# A minibinder against a HisRS-like catalytic core

Target, a class II histidyl-tRNA synthetase (HisRS)-like catalytic core domain-containing protein from unclassified Candidatus Epulonipiscium: MYTDFLDELSKISLSLEELYFRFGYSKFKMNRFEPYSFYMENEKFLGDSRIITIQSPTGKLLALKPDVTMSIVKNHKTYEKSKIYYNEPVFKVPVGGNEFREIRQIGLEYIGEVSLYQTIEVLNLAIKSLKMIGNFKLIISDMSIINLLFEKYKIAHNRRQTIIKYLRQKNIHDLEKFLQGQPELEAFKKLLLLPADFKRAITNMSEDALYSCCKDNLDTLLELANIMEQICNMSNIMFDFSQVVGTEYYDGLTFTGYISGLPNKVLSGGRYDNLLRKMGEKEKSAIGFAVYLSEISKIHEKVLTKKIIKYTDSSIVETLKQANELYEAGINFCVRKEENND

Starting binder, 94 residues: MKTYKPENFSEIFKAKEGDTYKAYLFAKDFNAVLTRKKNPDGTYTVSFVSDNKNVKIVKIPEIKIDEDELLEIFKGLYYYLFGDPDSRIELEVE

Modelled complex:
């Protein structure tokens, strides 16, 4: 099979779609434009990025594909499918920038009743996706544990953002200063001192009385870890609370994938049950992830070696016959006019 | 030039004082250079080059990002430096 003409990104794209299809996910095609009002109703889930708008012929504001997951949730009732994948660009204006940015994504969503099986299936698919790209790390975190600590210590909402900031920065010094003399200091500080090994981190927390309020969540994470180590290599799997996102988008388990030598994440996902509740799907839950193809495209391809064949005005027929033979033989070639100065 | 270990991550982030710096990253699986310049509008111009020992060489041309995006870059690189006793980060500030 002659597939060497495909660039690395195209090969990865096709392999990811096949993987998701084989696991029973159906392809979703997003409309290029949707009413801007739809996204404004759910603006808090979109973060700080600016949505690109265009005026329709009737004067109505339209949004250019700002988020695939919200579009999938909007259309979920009509499609009645719980396993959905997509290959879609999204468009944003970067913070501090004046240029439009296209962000190519392939992802999948499960919408329904998220069981332990479904959580593990989605994580397994994330791991398989990362393996297709390169040497990876998958970083797991859980926003529900942070929220339980906030509730246990009755932390005021205006202080929660600062704690999350210092956790994200791994800033023990400023965290100690901010929480000096407070009973919650030790609990949040220890989150940054956990071992990176996923199972060890969960075990250490389970054995610590500081986290007794999180017992049910930790028991679930430990069961997840025990099952995962029977189906994949855990050496690439880490647990880190600095990877929690301080937004309303993910509200439980989160995971982020990195590739060795690439500075940005190439995969992100998690539970987003709150989005479903906001959009009227109160009895359903969700988990999913996106692979950021634009981050993978930063890997430079090697140039294929090509046999160069040359023609003159008197050798056109012979040259094309040779080119046809090289094509049938699967040999890479390039046809060029012979240079006058040879 | 100052040399940092991965466990000093927050110190590396704070040591971004000045108009321009280079972060040289030495890890088991890759070596890399991150160049950062702080712009007048509070954004950062960054470029990144890595020589990944197991995959293709990565080159990211100059791009303009905010502070949160810069943090995510440093965290991504951190995960490959963590726990490696031979890894280090060296800062050159201009």
């Amino acid at each position: 099979m002659y597939t060497d003409f495909l660039d690395e990104l195209s090969k990865i794209s096709l392999s990811l779609e096949e993987l998701y299809f084989r696991f029973g996910y159906s392809k979703f095609k997003m409309n290029r434009f949707e009413p801007y009002s739809f996204y404004m109703e759910n603006e808090k889930f979109l973060g700080d990025s600016r949505i690109i708008t265009i005026q329709s012929p009737t004067g109505k504001l339209l949004a250019l594909k700002p988020d695939v997951t919200m579009s999938i949730v909007k259309n979920h009732k009509t499609y009645e499918k719980s396993k959905i994948y997509y290959n879609e660009p999204v468009f944003k204006v970067p913070v501090g920038g004046n240029e439009f940015r296209e962000i190519r994504q392939i992802g999948l969503e499960y919408i329904g009743e998220v069981s332990l099986y479904q959580t593990i299936e989605v994580l397994n698919l994330a791991i398989k996706s990362l393996k297709m790209i390169g040497n990876f790390k998958l970083i797991i975190s859980d926003m529900s544990i942070i929220n339980l600590l906030f509730e246990k210590y009755k932390i005021a909402h205006n202080r929660r953002q600062t704690i999350i900031k210092y956790l994200r920065q791994k800033n023990i010094h400023d965290l100690e200063k901010f929480l000096q003399g407070q009973p919650e200091l030790e609990a949040f500080k220890k989150l940054l001192l956990l071992p990176a090994d996923f199972k060890r981190a969960i075990t250490n927390m389970s054995e610590d009385a500081l986290y007794s309020c999180c017992k049910d969540n930790l028991d679930t994470l430990l069961e997840l870890a025990n099952i995962m180590e029977q189906i994949c290599n855990m050496s690439n799997i880490m647990f880190d609370f600095s990877q929690v996102v301080g937004t309303e988008y993910y509200d439980g388990l989160t995971f982020t994938g990195y590739i060795s030598g690439l500075p940005n994440k190439v995969l992100s996902g998690g539970r987003y049950d709150n989005l479903l509740r906001k959009m009227g799907e109160k009895e359903k839950s969700a988990i999913g992830f996106a692979v950021y193809l634009s981050e993978i495209s930063k890997i430079h391809e090697k140039v294929l070696t090509k046999k160069i064949i040359k023609y003159t005005d008197s050798s056109i027929v012979e040259t094309l016959k040779q080119a046809n033979e090289l094509y049938e033989a699967g040999i890479n070639f390039c046809v060029r006019k012979e240079e006058n100065n040879d | 030039m100052k040399t940092y270990k991965p466990e000093n991550f927050s110190e590396i982030f704070k040591a971004k004082e000045g108009d321009t710096y280079k972060a040289y990253l030495f890890a088991k699986d890759f070596n890399a250079v991150l160049t950062r310049k702080k712009n007048p509008d509070g954004t950062y111009t960054v470029s990144f080059v890595s020589d990944n020992k197991n995959v293709k060489i990565v080159k990211i041309p100059e791009i303009k990002i905010d502070e949160d995006e810069l943090l995510e870059i440093f965290k991504g690189l951190y995960y490959y430096l963590f726990g490696d006793p031979d890894s280090r980060i060296e800062l050159e500030v201009e």

The site centred on the target's Ser260–Pro263 loop, which the binder covered with its sheet and second helix. Beside it, binder Tyr79 and Tyr80 lay against target strands carrying Lys137, Asp240 and Tyr258. Target Arg168–Lys170 formed one flank, and Lys298 and Ile299 the other. Below, residues numbered up to 94 are the binder's and higher numbers are the target's.

All structures and binding effects here are model predictions, and experiments might show otherwise. Each round made one or more swaps in the incumbent, the best design so far.

## The central loop and neighbouring strands

Round 1 introduced p.Asp29Leu/p.Lys64Leu/p.Leu77Tyr, which was predicted to be severely damaging. Binder Asp29 had hydrogen-bonded to target Asn135, Leu77 had rested on Pro263, and Lys64 had hardly reached the target. The variant could not be placed reliably, so there were no new contacts to interpret. A lost polar partner and crowding at the proline were both plausible causes.

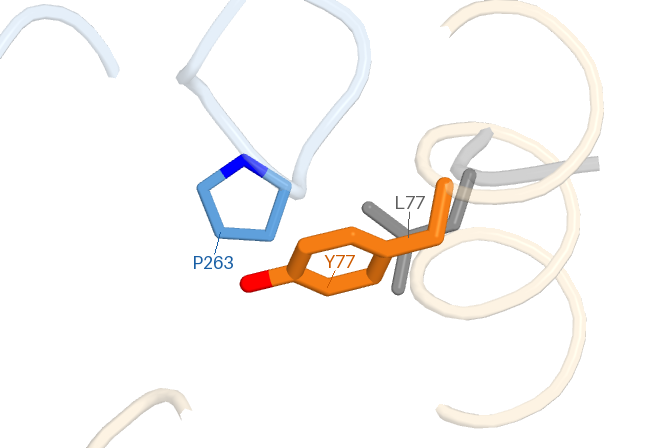
The p.Leu77Tyr swap beside target Pro263, with the old side chain gray, the new one orange and the target blue. Here and below, any dashes link polar atoms that lie close in one sampled model; only those that persist from model to model count as bonds in the text.

In round 2, p.Phe48Tyr was predicted to bind better and became the incumbent. The ring, on the binder's fourth strand, still lay against target Gly261 and Pro263, and now also hydrogen-bonded to the Gly261 backbone. Tyrosine probably suited this spot because its hydroxyl could satisfy an exposed loop backbone without sacrificing aromatic packing. Nearby, binder Asp29 replaced Asn52 as a partner for Ser260.

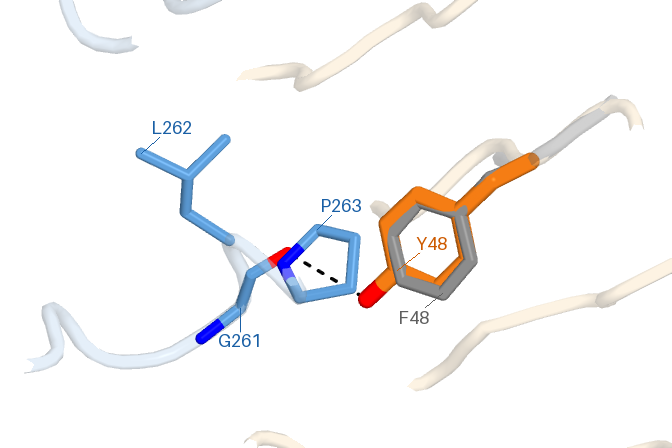
The p.Phe48Tyr swap with target Gly261, Leu262 and Pro263.

Round 3 made the opposite chemical change on the second helix, p.Tyr80Phe, which was predicted to be advantageous and was kept. The tyrosine had hydrogen-bonded to the target backbone at Asn135, Lys137, Tyr258 and Ser260. Phenylalanine gave up those bonds but preserved the packing against Phe136, Lys137 and Tyr258–Ser260. Perhaps the bonds had not repaid the cost of stripping water from the hydroxyl.

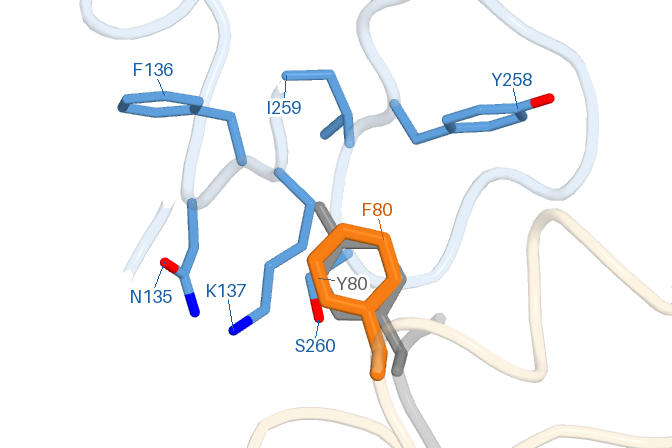
The p.Tyr80Phe swap among target Asn135–Lys137 and Tyr258–Ser260.

With p.Thr3Ile/p.Phe13Val/p.Gly76Ser, the round 4 design was predicted to bind better, and all three swaps went forward. Positions 3 and 13 had no lasting target contact before or after. On the second helix, Gly76 had only grazed the target, whereas serine fitted against Tyr258, Pro263 and Asn264. Filling a small gap was the likeliest explanation, although the serine was not tested alone.

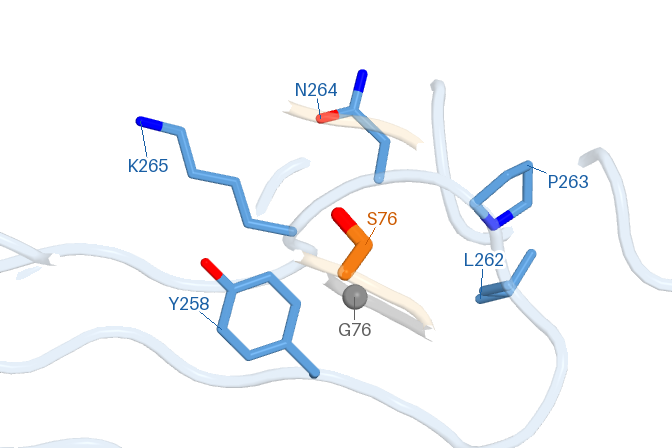
The p.Gly76Ser swap with target Tyr258 and Leu262–Lys265.

## The second helix and the loop beyond it

Round 5 tried p.Ile73Thr/p.Ser76Lys, a pair predicted to bind far worse. Binder Ile73 had leaned on target Pro263, a contact the smaller threonine did not hold. Lys76 still touched Tyr258 but lost Pro263 and Asn264. Both swaps thus reduced the helix's contact with the central loop, and a long, charged side chain may have been awkward where serine had fitted.

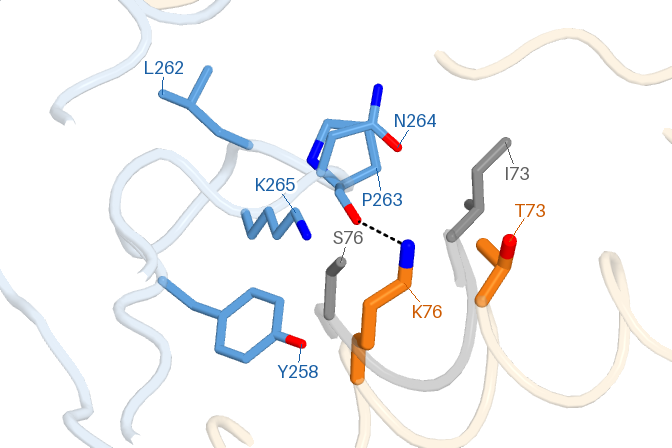
The p.Ile73Thr/p.Ser76Lys swaps facing target Tyr258 and Leu262–Lys265.

The round 6 combination, p.Leu71Glu/p.Glu72Asp/p.Ile73Gln, was predicted to be strongly damaging. Binder Leu71 had packed against target Arg168 and Gln169, which glutamate only brushed. Asp72 gained hydrogen bonds to Tyr258 and the Lys265 backbone, and Gln73 stayed on Pro263. Losing leucine's nonpolar cover may have outweighed the new bonds, but the three effects could not be separated.

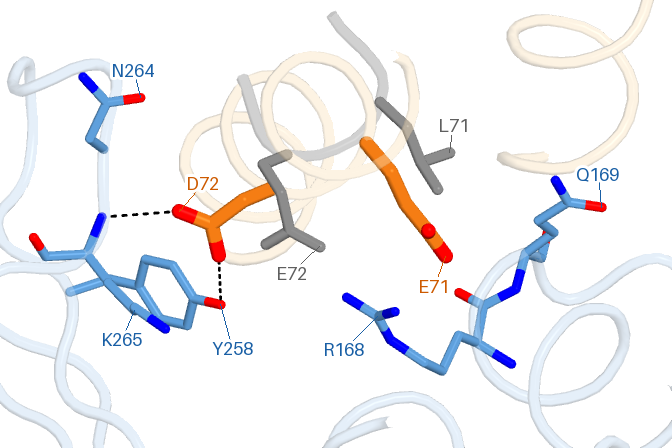
The p.Leu71Glu/p.Glu72Asp swaps with target Arg168, Gln169, Tyr258 and Lys265.

For p.Tyr78Phe/p.Phe80Asp/p.Phe82Leu in round 7, predicted binding was much worse. Binder position 78 lost target Lys170, and position 82 moved from Ala196 to Met238. Asp80 touched Ser260 and bonded to the Gly261 backbone, but abandoned the rest of the ring's broad packing. Putting a small, charged group into that aromatic seat was probably costly, whatever the other swaps contributed.

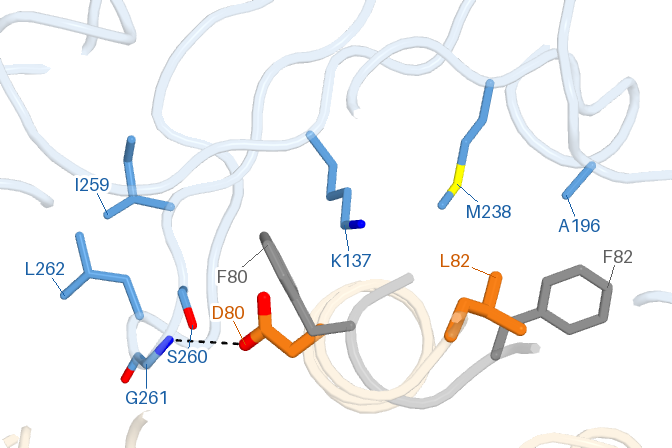
The p.Phe80Asp/p.Phe82Leu swaps with target Lys137, Ala196, Met238 and Ile259–Leu262.

Round 8 tested p.Phe82Lys, which was predicted to be tolerated without benefit, so the round 4 incumbent stayed. From the loop after the helix, lysine lay against target Ala196 as phenylalanine had. Its aliphatic stem could apparently stand in for the ring in this pose.

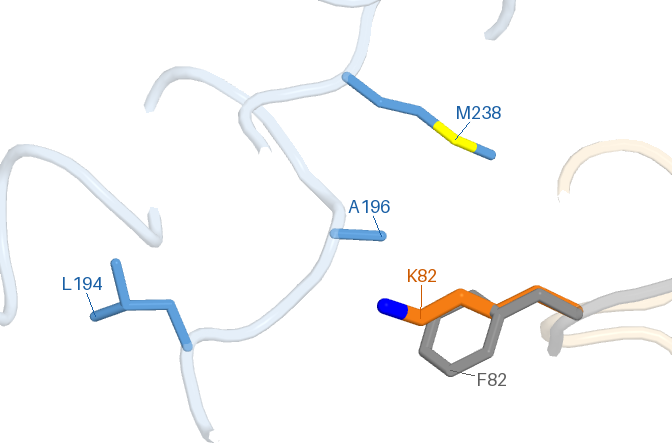
The p.Phe82Lys swap near target Leu194, Ala196 and Met238.

## The sheet edge and helix face

In round 9, p.Val55Gly/p.Glu72Asp was predicted to be advantageous and gave a new incumbent. Binder Val55, in a loop, had scarcely met target Lys302; glycine formed a main-chain hydrogen bond with it. Binder Asp51 also gained a salt bridge to Lys302, and Ile57 settled against His300 and Lys302. Glycine's flexibility may have let these strand edges pair.

On the helix, Glu72 had only skimmed Tyr258 and Pro263, whereas Asp72 formed a salt bridge with Arg168. Either swap, or both, could have supplied the gain.

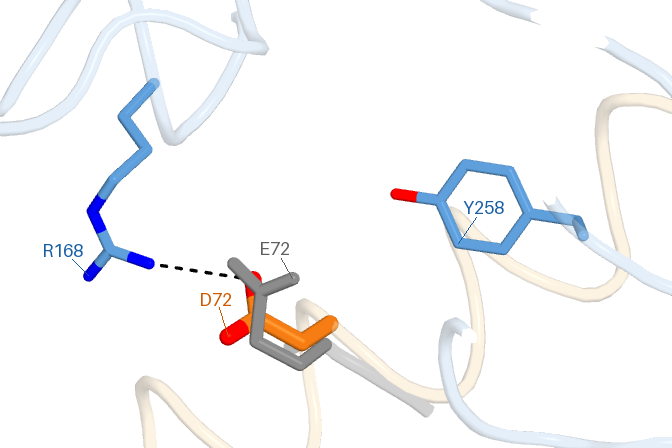
The p.Glu72Asp swap with target Arg168 and Tyr258.

Round 10 brought p.Tyr48Lys/p.Ile60Gln/p.Ser76Trp, predicted to be very damaging. Binder Lys48 kept the bond to the Gly261 backbone but not the packing there, and Gln60 lost isoleucine's contacts with Pro263 and Lys298. Trp76 engaged more of the central loop, yet the binder shifted and its main-chain bonds to His300 and Lys302 broke. The bulky indole may have levered it out of position.

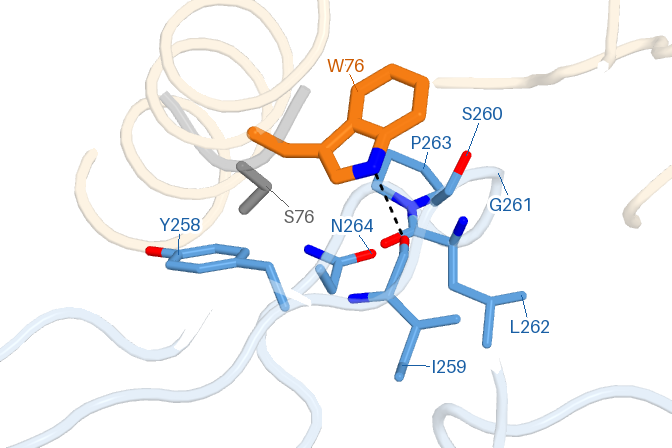
The p.Ser76Trp swap against target Tyr258–Asn264.

The round 11 pair, p.Phe9Leu/p.Ile73Gln, was predicted to bind about as well as the incumbent and was not adopted. On the binder's first helix, Leu9 lost phenylalanine's contact with target Lys170, while Gln73 maintained the packing on Pro263. This suggested that the Phe9 contact was dispensable, and that glutamine had not been the main problem in round 6.

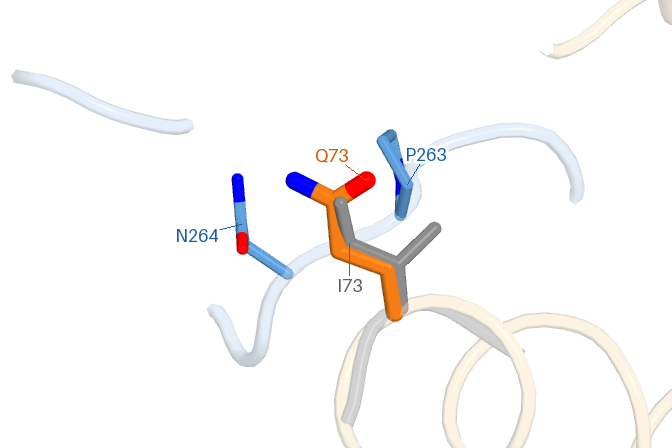
The p.Ile73Gln swap beside target Pro263 and Asn264.

## The rim and the sheet

In round 12, p.Phe82Lys/p.Asp84Glu was predicted to bind far worse. Binder Phe82 had touched target Ala196, while Asp84 had no regular target partner. No dependable arrangement emerged for the variant, so contacts could not explain the drop.

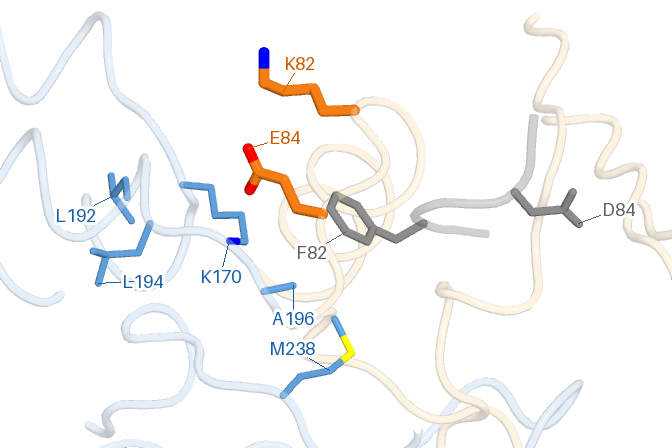
The p.Phe82Lys/p.Asp84Glu variant laid onto the earlier pose, near target Lys170, Leu194, Ala196 and Met238.

Round 13 combined p.Asp51His/p.Lys59Arg/p.Asp68Gly, which was predicted to be tolerated but left the incumbent in place. The salt bridges from binder Asp51 to Lys302 and from Asp68 to Arg168 disappeared, as did Gly55's main-chain bond, and position 59 remained marginal. A new bridge from binder Lys56 to Glu301, with bonds from Ser50 and Asn52 to the central loop, may have compensated.

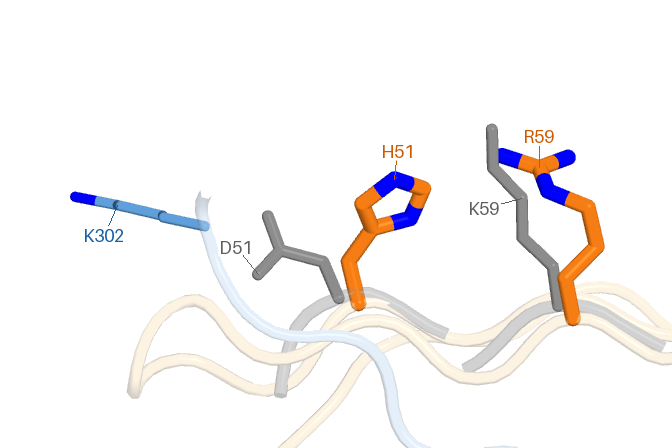
The p.Asp51His/p.Lys59Arg swaps with target Lys302.

Round 14 applied p.Phe82Lys alone to the round 9 incumbent, where it was predicted to be highly damaging. Lysine lost the Ala196 contact, the binder shifted, and the links from Asp51 and Gly55 to target Lys302 came apart. Local chemistry did not readily explain the contrast with round 8.

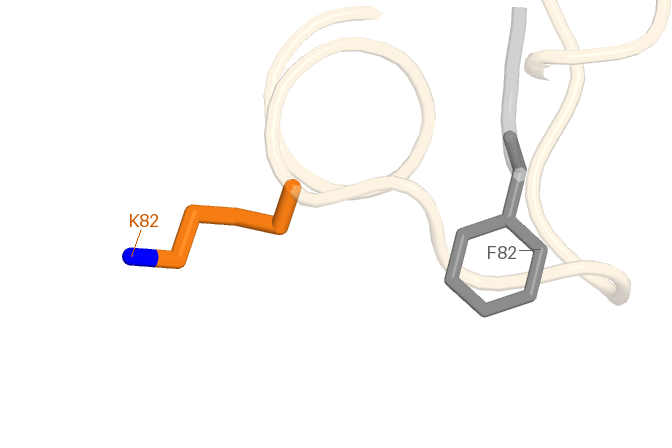
The p.Phe82Lys swap, with the old binder laid onto the new pose and no target residue near enough to draw.

In round 15, p.Phe9Leu/p.Phe82Lys left predicted binding essentially unchanged and was not kept. Leu9 again lost target Lys170, while Lys82 held on to Ala196 despite lying near Lys170's like charge. Nothing in these contacts showed how leucine could rescue the lysine, so Lys82 was better read as erratic in the predictions than as forbidden.

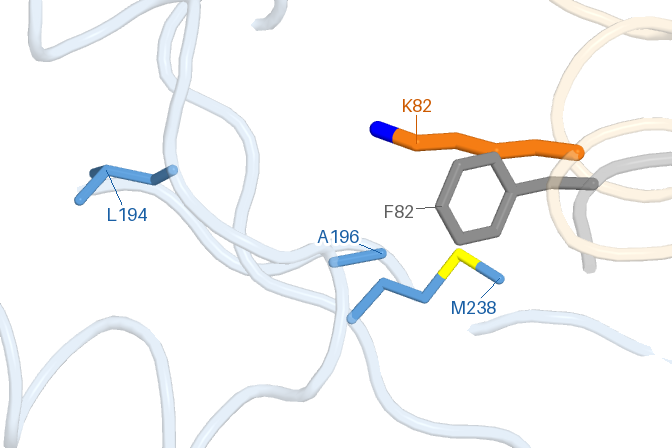
The p.Phe82Lys swap alongside target Leu194, Ala196 and Met238.

With p.Phe30Asp/p.Val58Met/p.Asp72Glu, the round 16 design was predicted to bind much worse. Binder Asp30 traded ring packing on Ser260 and Gly261 for a hydrogen bond to Ser260. Met58 kept Leu262 but exchanged Ile299 for Gly261 and Lys298, and the Asp51 and Gly55 links to Lys302 were lost. Because Glu72 retained the Arg168 salt bridge, suspicion fell mainly on the two sheet swaps.

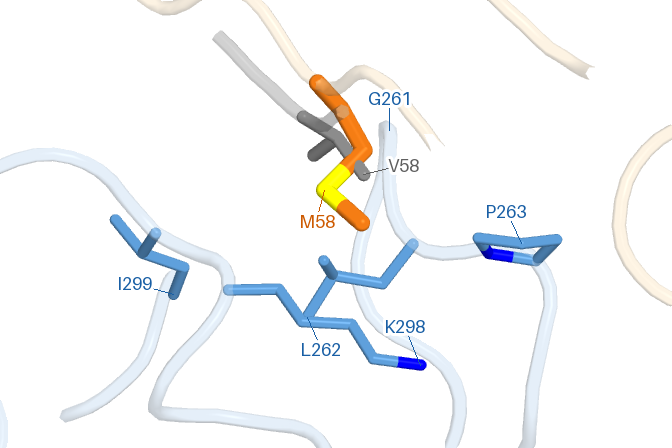
The p.Val58Met swap with target Gly261–Pro263, Lys298 and Ile299.

## The whole interface

The best design was the round 9 incumbent, predicted to bind far better than the start. It carried p.Thr3Ile/p.Phe13Val/p.Phe48Tyr/p.Val55Gly/p.Glu72Asp/p.Gly76Ser/p.Tyr80Phe.

Final binder: MKIYKPENFSEIVKAKEGDTYKAYLFAKDFNAVLTRKKNPDGTYTVSYVSDNKNGKIVKIPEIKIDEDELLDIFKSLYYFLFGDPDSRIELEVE

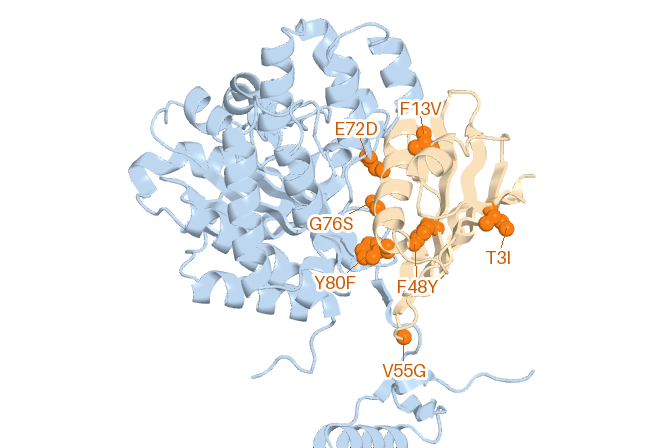
The final complex, with the target pale blue, the binder pale orange and side chains that differ from the start as orange spheres.

The predictions favored close, largely nonpolar cover of the target's Tyr258–Pro263 segment. The cleanest evidence supported tyrosine at binder position 48, bonding to the loop backbone, and phenylalanine at 80, against the strands. Combined swaps suggested a small residue such as serine at 76, and hydrophobic side chains at 30, 58, 60, 71 and 77. Binder Tyr79 packed broadly and bonded to Asp240 and Gln243, though it was never varied.

On the flanks, the favored design paired Gly55 and Ile57 with the target backbone at Lys302 and His300, and offered Asp72 to Arg168. Binder Phe9, Asp51 and Asp68 looked replaceable, and position 73 accepted glutamine, which still reached Pro263. The predictions argued against long or bulky residues at 76, charges in place of packing residues at 30, 48, 71 or 80, and relying on lysine at 82. New hydrogen bonds generally did not make up for lost packing.